# Minibinder variants against SMPDL3A

The target is cyclic GMP-AMP phosphodiesterase SMPDL3A.

Target sequence: MIWTGDSPPHVPVSELSTDTVINVITNMTITVQSLFPNLQVFPALGNHDYWPQDQLPTVTSKVYKAVASLWKPWLDEEALGTLRKGGFYSQKVPTNPSLRIVSLNTNLYYGPNAVTQNKTDPANQFEWLDDTLSSSRQNEEKVYIIAHVPVGYLPYSVSTTAVRECYNEKLIDIFRRHSDVIAGQFYGHTHRDSIMVLSDRKGSPVSSLFVAPAVTPVKSVSQKQTNNPGIRLFQYDPRDYKLLDMLQFYLNLTEANLKGRSNWLLEYILTQTYGVEDLQPGSLYGLAKQFALLGSKQFIKYYNYFYVSYDSSAICDETCKPFQICAIMNLDQISYTDCLKQYYIKQNH

Starting binder sequence: MTSKEFREELRKKFDIEGIAKKVVEALNKIDDDIASSDDDIDEDGYKVISGEKYTKYVLKRFAKNVDFESDPDLDPVLDDDSSFNNVRLKL

The predicted pose of the binder on its target:
């Protein structure tokens, strides 16, 4: 089980403290352990898993020590050591000894984190990640990357990254150089259901990245920008850990409230809804090219799933679509900017 | 056996549509437990349930009705980022 983070306290901001953050993480951890006693869980820290919010430190902290104690049943001593010091770890899967989970603390790179603003390698995590992925290659391991704050460009914002752009470039460089080891990447944070495909410097697709929507609906700023609750399952090949498929489930809030009962539905099975073979980078790249076509019915469906089918009347028009497509296909600054320029040139003719 | 032939055999062995049906049935049983709660009711008659409490109910039903030991190639992904958000249900 992968847990991409953020268990913020259910209290007003004025009542937040380090202890209230630890108490919420503790309560949620005990619940997950009680519900899944025979399942190994791979957690990540989110930007709300600290006080002050977003200010996760580059050195050991009360929160890092607390989660290292709480997550002891799931993690070995090497993983707990780095978790205690910097909020990140690498954990070999005991039942799948050729599979390693790399849990990144991408909150160290998150734009609002003032602690890290002027640091070249926060908590030495870039060096550690590079060394960890090199070691996995030498040991013939495959890796799943998990983190809360995603790399790449936000598909709902103009030219904006969640992590600082300088850190994004460094992460993309590392992921490109180790794309032979990385079998998939899993993120949260945005409260949207999205995909990204990382290409190498030659333009070949080399990594599949998935951003999960939240289990609960996001705080509604407007009804047009909320999402339905969702949960998802991934299918993988147990021999080489290639991602095969994904099942997305959702609660239709509008119908549940009209009927006065739960109305959980299967939203989609990714390979079936799009007619793709698997979740490999080449399959997702081909799908993203289909999204880019004028009047793409596949993209209309993708945008509905982006909000977890909250409002099927929502349309991503010619002003919205370039930011969606460019964010899916281009994770570095140069390729993203070039993608947007191509759309602006076309629009001005 | 090629890697492609193995994946095709794995997909035939996996009843993905049957698993999807079981998960949907399991998740839809969650309201019976929620309906018996004495949670706050807002001015419009909606039961206001904390995101944390709702996530726990979803996970409880998911854990009870999905056998991960029988389906070792399935990995759930949980993002708990909205646990402070309330779920409003008219029960």
């Amino acid at each position: 089980m992968i847990w991409t983070g953020d268990s913020p306290p259910h209290v007003p901001v004025s009542e937040l403290s380090t202890d209230t953050v630890i108490n919420v993480i503790t309560n949620m951890t005990i619940t997950v352990q009680s519900l899944f006693p025979n399942l190994q869980v791979f957690p990540a820290l989110g930007n709300h898993d600290y006080w002050p919010q977003d200010q996760l430190p580059t050195v050991t902290s009360k929160v890092y020590k607390a989660v290292a104690s709480l997550w002891k049943p799931w993690l070995d001593e090497e993983a707990l050591g780095t978790l205690r010091k910097g909020g990140f770890y690498s954990q070999k899967v005991p039942t799948n000894p050729s599979l390693r989970i790399v849990s990144l603390n991408t909150n160290l790179y998150y734009g609002p984190n003032a602690v890290t603003q002027n640091k070249t390698d926060p908590a030495n995590q870039f060096e550690w990640l590079d060394d960890t992925l090199s070691s996995s290659r030498q040991n013939e391991e495959k890796v799943y990357i998990i983190a809360h704050v995603p790399v790449g460009y936000l598909p709902y914002s103009v030219s904006t990254t969640a992590v600082r752009e300088c850190y994004n470039e460094k992460l993309i460089d590392i992921f490109r150089r180790h794309s032979d080891v990385i079998a998939g990447q899993f993120y949260g944070h945005t409260h949207r259901d999205s995909i990204m495909v990382l290409s190498d410097r030659k333009g070949s697709p080399v990594s599949s990245l998935f951003v999960a929507p939240a289990v609960t609906p996001v705080k509604s700023v407007s009804q047009k920008q909320t999402n339905n609750p969702g949960i998802r399952l991934f299918q993988y090949d147990p021999r080489d850990y290639k991602l095969l498929d994904m099942l997305q489930f959702y609660l239709n809030l509008t119908e549940a409230n009209l009927k006065g009962r739960s109305n959980w539905l299967l939203e989609y099975i990714l390979t079936q809804t799009y007619g793709v073979e698997d979740l490999q980078p080449g399959s997702l790249y081909g799908l993203a090219k289909q999204f880019a076509l004028l009047g793409s019915k596949q993209f209309i469906k993708y945008y509905n799933y982006f909000y977890v089918s909250y409002d099927s009347s929502a349309i991503c028009d010619e002003t919205c679509k370039p930011f969606q497509i460019c964010a899916i296909m281009n994770l570095d600054q140069i390729s993203y900017t070039d993608c947007l320029k191509q759309y602006y040139i076309k629009q001005n003719h | 056996m090629t890697s492609k032939e193995f994946r095709e055999e794995l997909r035939k062995k996996f009843d993905i549509e049957g698993i999807a049906k079981k998960v949907v049935e399991a998740l839809n049983k969650i309201d019976d437990d929620i309906a018996s709660s004495d949670d706050d009711i807002d001015e419009d008659g909606y039961k206001v349930i904390s995101g944390e409490k709702y996530t726990k109910y979803v996970l409880k039903r998911f854990a009870k009705n999905v056998d991960f030991e029988s389906d070792p190639d399935l990995d759930p992904v949980l993002d708990d980022d909205s646990s402070f958000n309330n779920v409003r249900l008219k029960l």

Every statement about binding rests on a prediction, and structures and outcomes alike are computed rather than measured.

## R11M and L27K

Modelling R11M with L27K suggests poorer binding than the starting design, which is retained. Originally, binder Arg11 hydrogen-bonds to the backbone of target Glu277, and binder Leu27 rests against target Trp264. Methionine cannot donate that bond, and lysine brings charge to a hydrophobic contact. Either could matter, but the candidate cannot be placed reliably on the target.

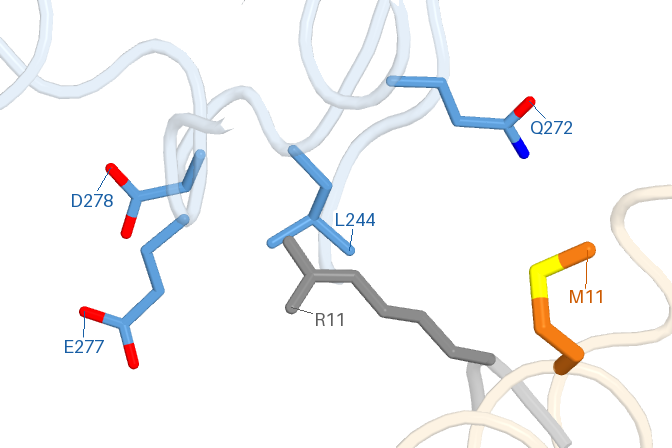
R11M overlaid on the earlier pose near target Gln272 and Glu277, with the old side chain gray, the new one orange and target residues blue. Here and below, any dashes link polar atoms that lie close in one sampled model; only those that persist from model to model count as bonds in the text.

## S50T, V77L and D80N

With S50T, V77L and D80N, the predicted verdict is essentially no change in binding. The pose shifts: binder Leu77 keeps target Ile2 and Phe234 as neighbours but exchanges Arg232 for Phe186, while binder Asn80 pairs its backbone with target Ile2 and Thr4 instead of Gly5. Binder position 50 makes no lasting contact either way. The starting design stays.

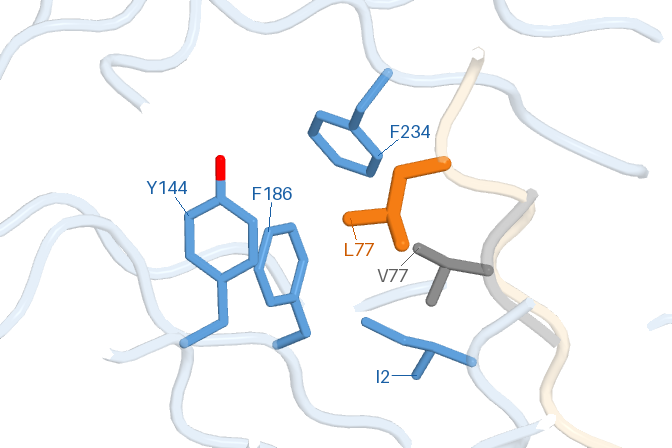
V77L near target Ile2, Phe186 and Phe234, with the old binder overlaid on the new pose.

## R7L, S50A and L78F

Against the starting design, the R7L, S50A and L78F candidate loses on predicted affinity and is dropped. No dependable complex emerges, so explanations are tentative. Leucine cannot keep binder Arg7's salt bridges to target Asp237 and Asp240, and phenylalanine may be too bulky where binder Leu78 meets target Met1, Trp3 and Val215.

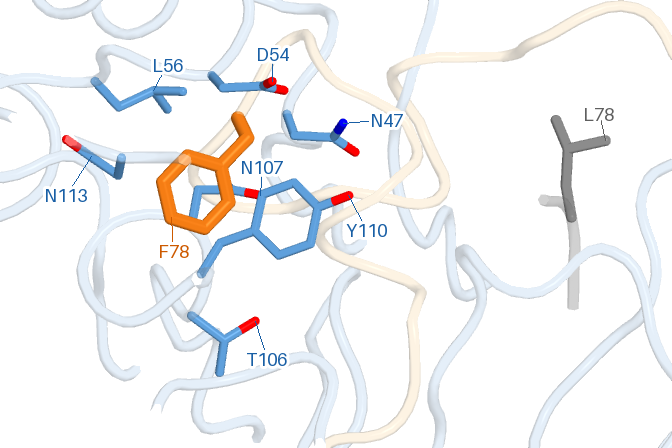
L78F overlaid on the earlier pose, with target Asn47, Leu56 and Tyr110.

## F6R, L78A and D80I

Once F6R, L78A and D80I are made, the modelled interaction is greatly strengthened. In the binder's first helix, Arg6 forms a salt bridge with target Asp237 that phenylalanine could not, although the like charge of target Arg239 is close. In its second strand, Ile80 replaces a charged side chain and, in a shifted pose, meets hydrophobic target Met1 and Ile231. Binder Ala78 keeps target Met1 but loses Trp3 and Val215. The salt bridge and nonpolar packing are plausible contributors, though neither is isolated. All three mutations are carried forward.

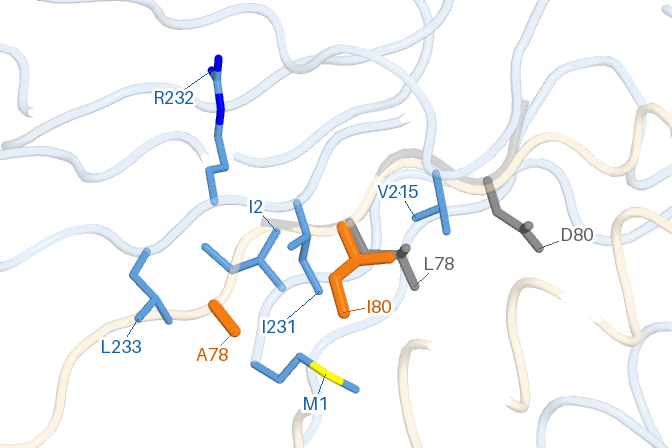
D80I and L78A near target Met1, Ile2 and Ile231, with the old binder overlaid on the new pose.

## R6K, E17T and D81Y

The prediction for R6K, E17T and D81Y is poorer binding than the best design so far. Binder Lys6 loses the bridge to target Asp237 yet remains beside Arg239, and binder Thr17 loses glutamate's hydrogen bond to target Gln272. Binder Tyr81 reaches from a loop to target His148, His189 and His191, but this broader contact brings no net benefit. None is kept.

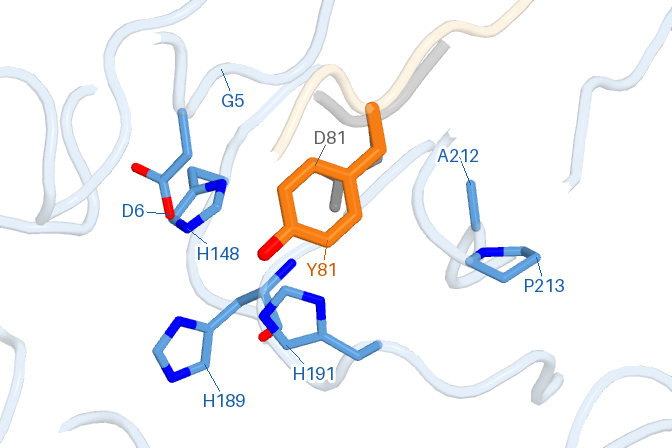
D81Y among target His148, His189 and His191.

## A78M, D79V and L91N

Computed binding with A78M, D79V and L91N trails that of the best design so far, and they are set aside. The binder strand gains hydrophobic contacts, Met78 with target Leu233 and Val79 with target Ile2 and Phe186. However, the binder's terminal residue 91 leaves target Gly260 and Arg261, and binder Asp31 loses its hydrogen bonds to target Ser262. Releasing this target loop may outweigh the added packing.

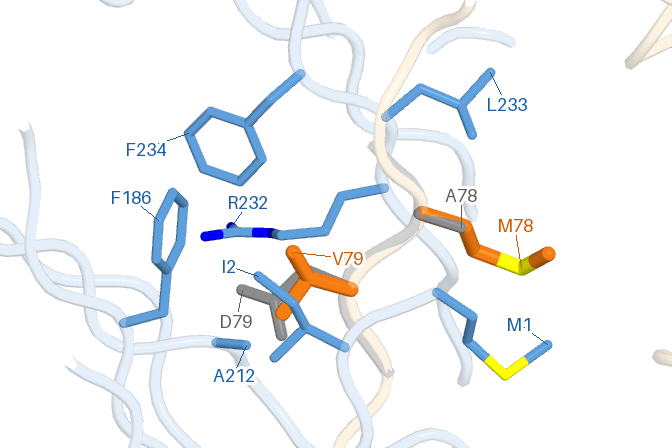
D79V and A78M near target Met1, Ile2, Phe186 and Leu233.

## D79S, L89K and L91I

Modelling D79S, L89K and L91I suggests weaker binding, so the best design so far stands. Binder Ser79 preserves aspartate's contacts with target Arg232 and Phe234, while binder position 89 only grazes the target before and after. Binder Ile91 loses leucine's contact with target Gly260 and Arg261, again hinting that Leu91 is useful.

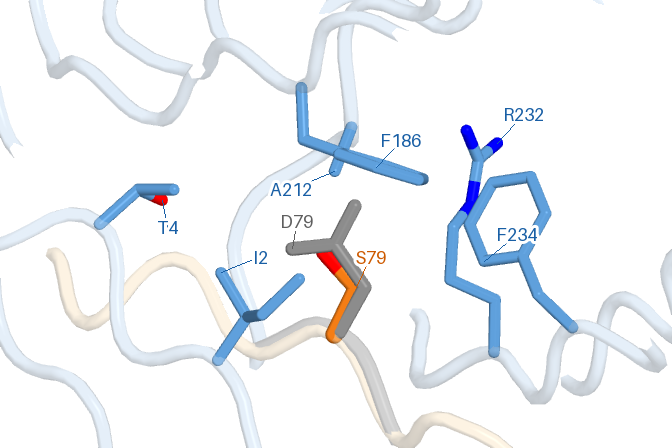
D79S beside target Arg232 and Phe234.

## A20M, L59V and D81H

If A20M, L59V and D81H are introduced, binding is expected to be impaired. In the binder's second helix, Met20 lacks alanine's contact with target Phe249, while Val59 in the third helix meets target Trp3. Binder His81 keeps a hydrogen bond to target Thr4 and adds one to the His189 backbone. As with tyrosine, a ring at position 81 adds contacts in a weaker candidate, though the cause is unresolved. The mutations are dropped.

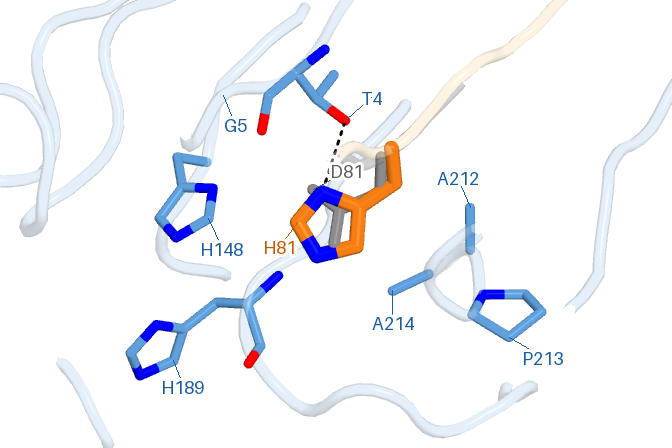
D81H near target Thr4, His189 and Pro213.

## R11W, F62L and P76L

Against the best design so far, the R11W, F62L and P76L candidate wins on predicted affinity. Binder Arg11 only brushes the target in the preceding design, whereas Trp11 lies against target Leu247 and Ile269, a nonpolar surface suited to an indole ring. Binder Leu62 keeps target Ile231 but gives up Leu233, and binder position 76 moves from target Leu233 to Gln235. Tryptophan packing is a plausible explanation, untested on its own. All three are carried forward.

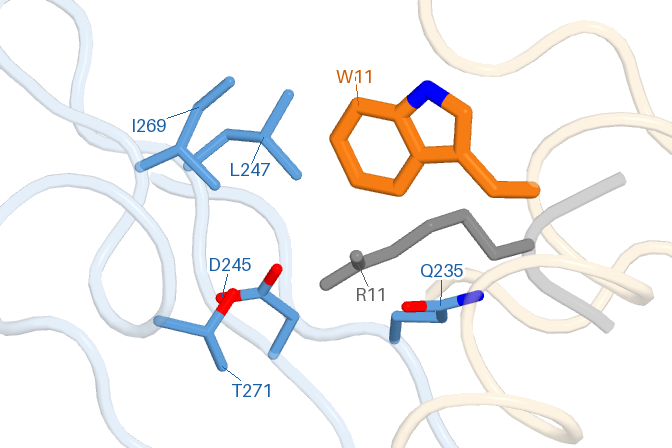
R11W beside target Leu247 and Ile269.

## Y54F, A78L and F84D

Once Y54F, A78L and F84D are made, the modelled interaction stays about as strong as before. Binder Phe54 gives up tyrosine's hydrogen bond to target Trp264 but adds Val215, Pro229 and Leu251, and binder Leu78 adds target Leu233. Binder Asp84 loses phenylalanine's contacts with target Val24 and Met28 while pairing with the His10 backbone. Gains and losses may cancel, and the candidate is not adopted.

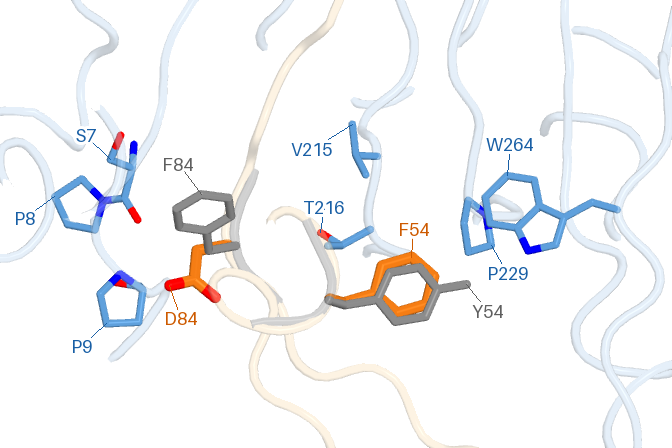
F84D and Y54F with target Pro8, Pro9, Val215 and Trp264.

## I19V and L62P

For I19V with L62P, the prediction is far poorer binding, and both are discarded. No reliable bound arrangement is obtained. Binder Leu62 contacts target Ile231 from the third helix, where proline, lacking a backbone amide hydrogen, probably disrupts the fold. Binder Ile19 only skims target Leu233, although shortening it could also contribute.

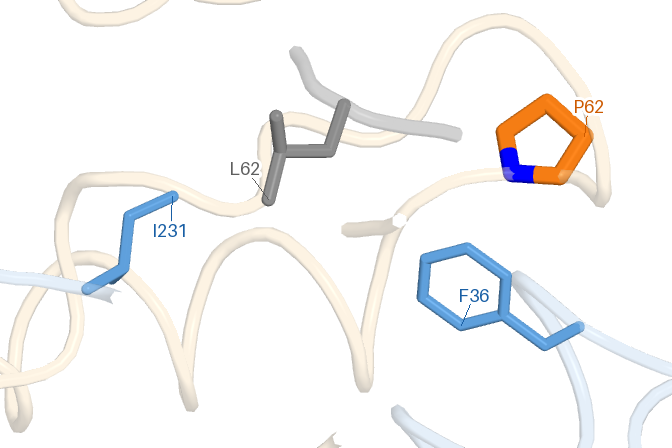
L62P overlaid on the earlier pose near target Phe36 and Ile231.

## F84K and N85V

Computed binding with F84K and N85V falls behind that of the best design so far. Binder Lys84 gains a salt bridge to target Asp6 but abandons phenylalanine's site at target Ser7, Pro8, Val24 and Met28. Binder Val85 touches target Pro217 and Val218 but loses a backbone hydrogen bond to Thr216. The new contacts apparently do not repay these losses, and neither mutation is kept.

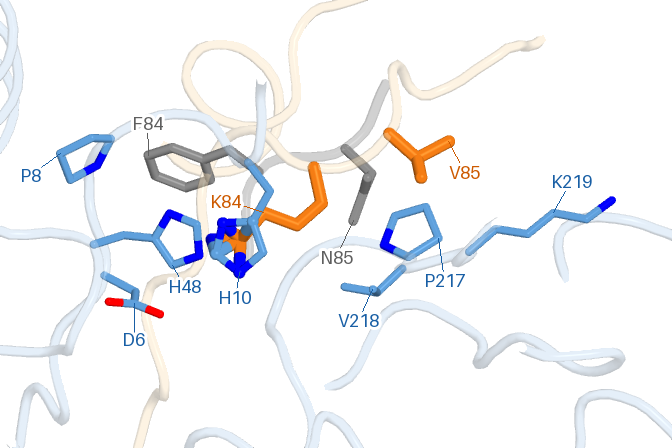
F84K and N85V near target Asp6, His10 and Val218, with the old binder overlaid on the new pose.

## D75A and S82D

Modelling D75A with S82D suggests roughly unchanged binding, so the best design so far remains. Binder Ala75 still touches target Tyr236, though its backbone pairing moves to Phe234. Binder Asp82 trades serine's hydrogen bonds with target Trp3, Gly5 and Asp6 for contact with Val218. The contacts do not explain why this costs so little.

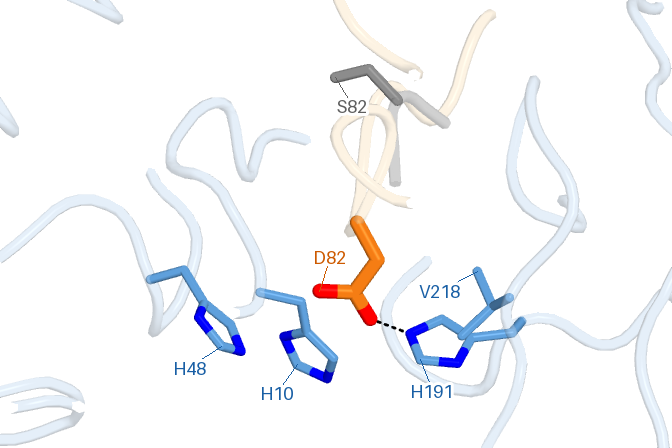
S82D near target His10 and Val218, with the old binder overlaid on the new pose.

## S3H, S83H and N85Y

If S3H, S83H and N85Y are introduced, no clear change in binding is expected. Binder His3 reproduces serine's contacts with target Glu277 and Asp278. Binder His83 extends to target Asp6, His148 and His189, and binder Tyr85 adds target His191. Covering this polar region may cost as much in lost hydration as it returns. None is carried forward.

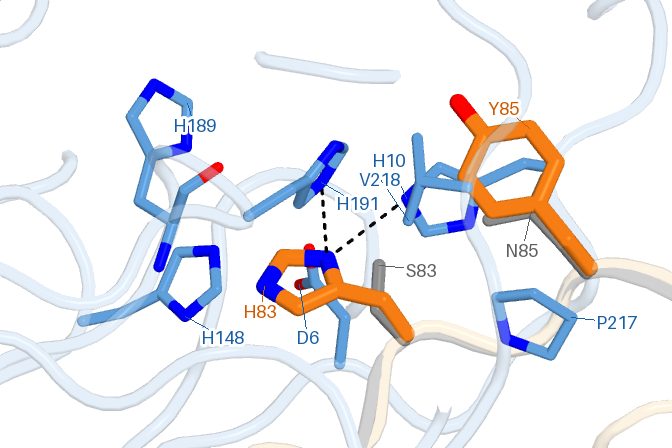
S83H and N85Y among target His10, His148, His189 and His191.

## D75P and A78L

Against the best design so far, the D75P and A78L candidate comes out ahead on predicted affinity. Binder Pro75 preserves backbone pairing and contact with target Tyr236, and may stiffen the loop entering the second strand. Binder Leu78 reaches target Leu233 as well as Met1. A78L also appears in an earlier tie alongside other mutations, so the credit cannot be divided. Both are kept.

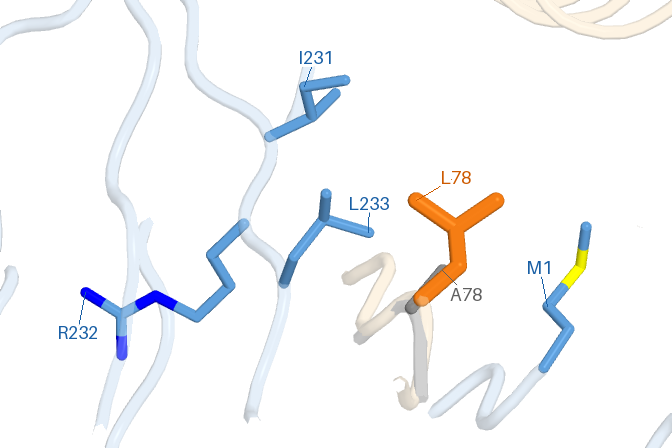
A78L beside target Met1 and Leu233.

## R7L, E9L and A20Q

Once R7L, E9L and A20Q are made, predicted binding stays near that of the best design so far. Binder Leu7 retains contact with target Leu244, Asp245 and Thr271 without arginine's hydrogen bonds, which may therefore be dispensable here. Binder Gln20 keeps target Phe249 and adds Leu247, while binder position 9 has no steady partner. The candidate is not adopted.

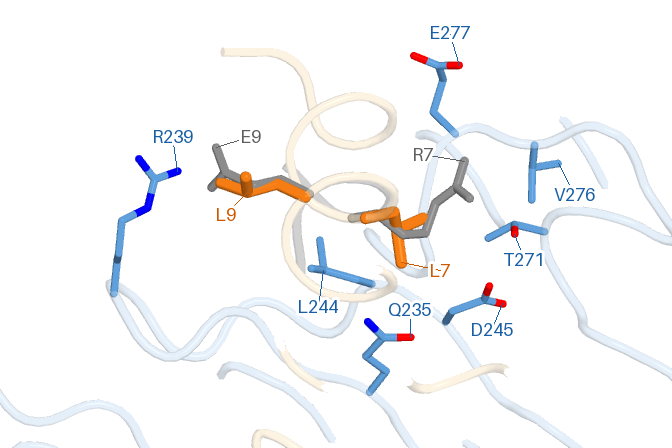
R7L and E9L with target Gln235, Leu244, Asp245 and Thr271.

## The resulting design and what the target favors

The best design overall is the D75P and A78L candidate, predicted to bind far better than the start. It carries F6R, R11W, F62L, D75P, P76L and D80I, with position 78 back at leucine.

Final binder sequence: MTSKERREELWKKFDIEGIAKKVVEALNKIDDDIASSDDDIDEDGYKVISGEKYTKYVLKRLAKNVDFESDPDLPLVLDIDSSFNNVRLKL

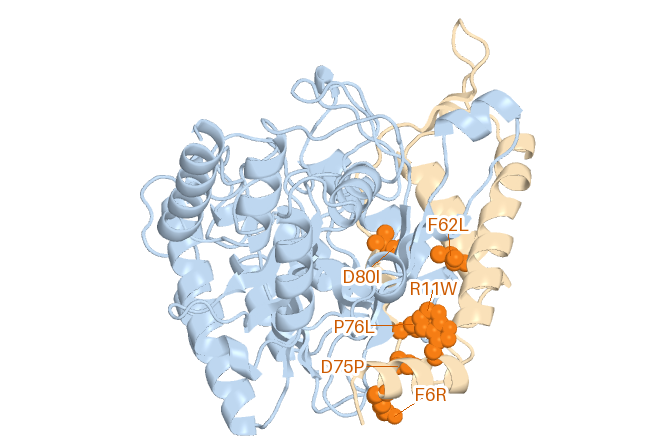
The final complex, with the target pale blue, the binder pale orange and side chains that differ from the start as orange spheres.

The predictions favor a binder whose residues 75–80 pair through their backbone with target Ile2, Thr4, Arg232, Phe234 and Tyr236. This segment is mostly nonpolar in the best design, with proline at 75, leucine at 76 and 78, and isoleucine at 80. On the binder's helices, the favored combination places Arg6 beside target Asp237, Trp11 against target Leu247 and Ile269, and Leu27 against target Trp264. Binder Phe84 and Leu91 add hydrophobic side chains against target Met28 and Arg261, respectively.

The predictions disfavor candidates with proline at helical binder position 62, lysine at 6, 27 or 84, phenylalanine at 78, a ring at 81, or a replacement for Leu91. Extra contact with the target's histidine cluster brings no evident predicted gain. Because the mutations come in groups, each single-position preference remains an inference.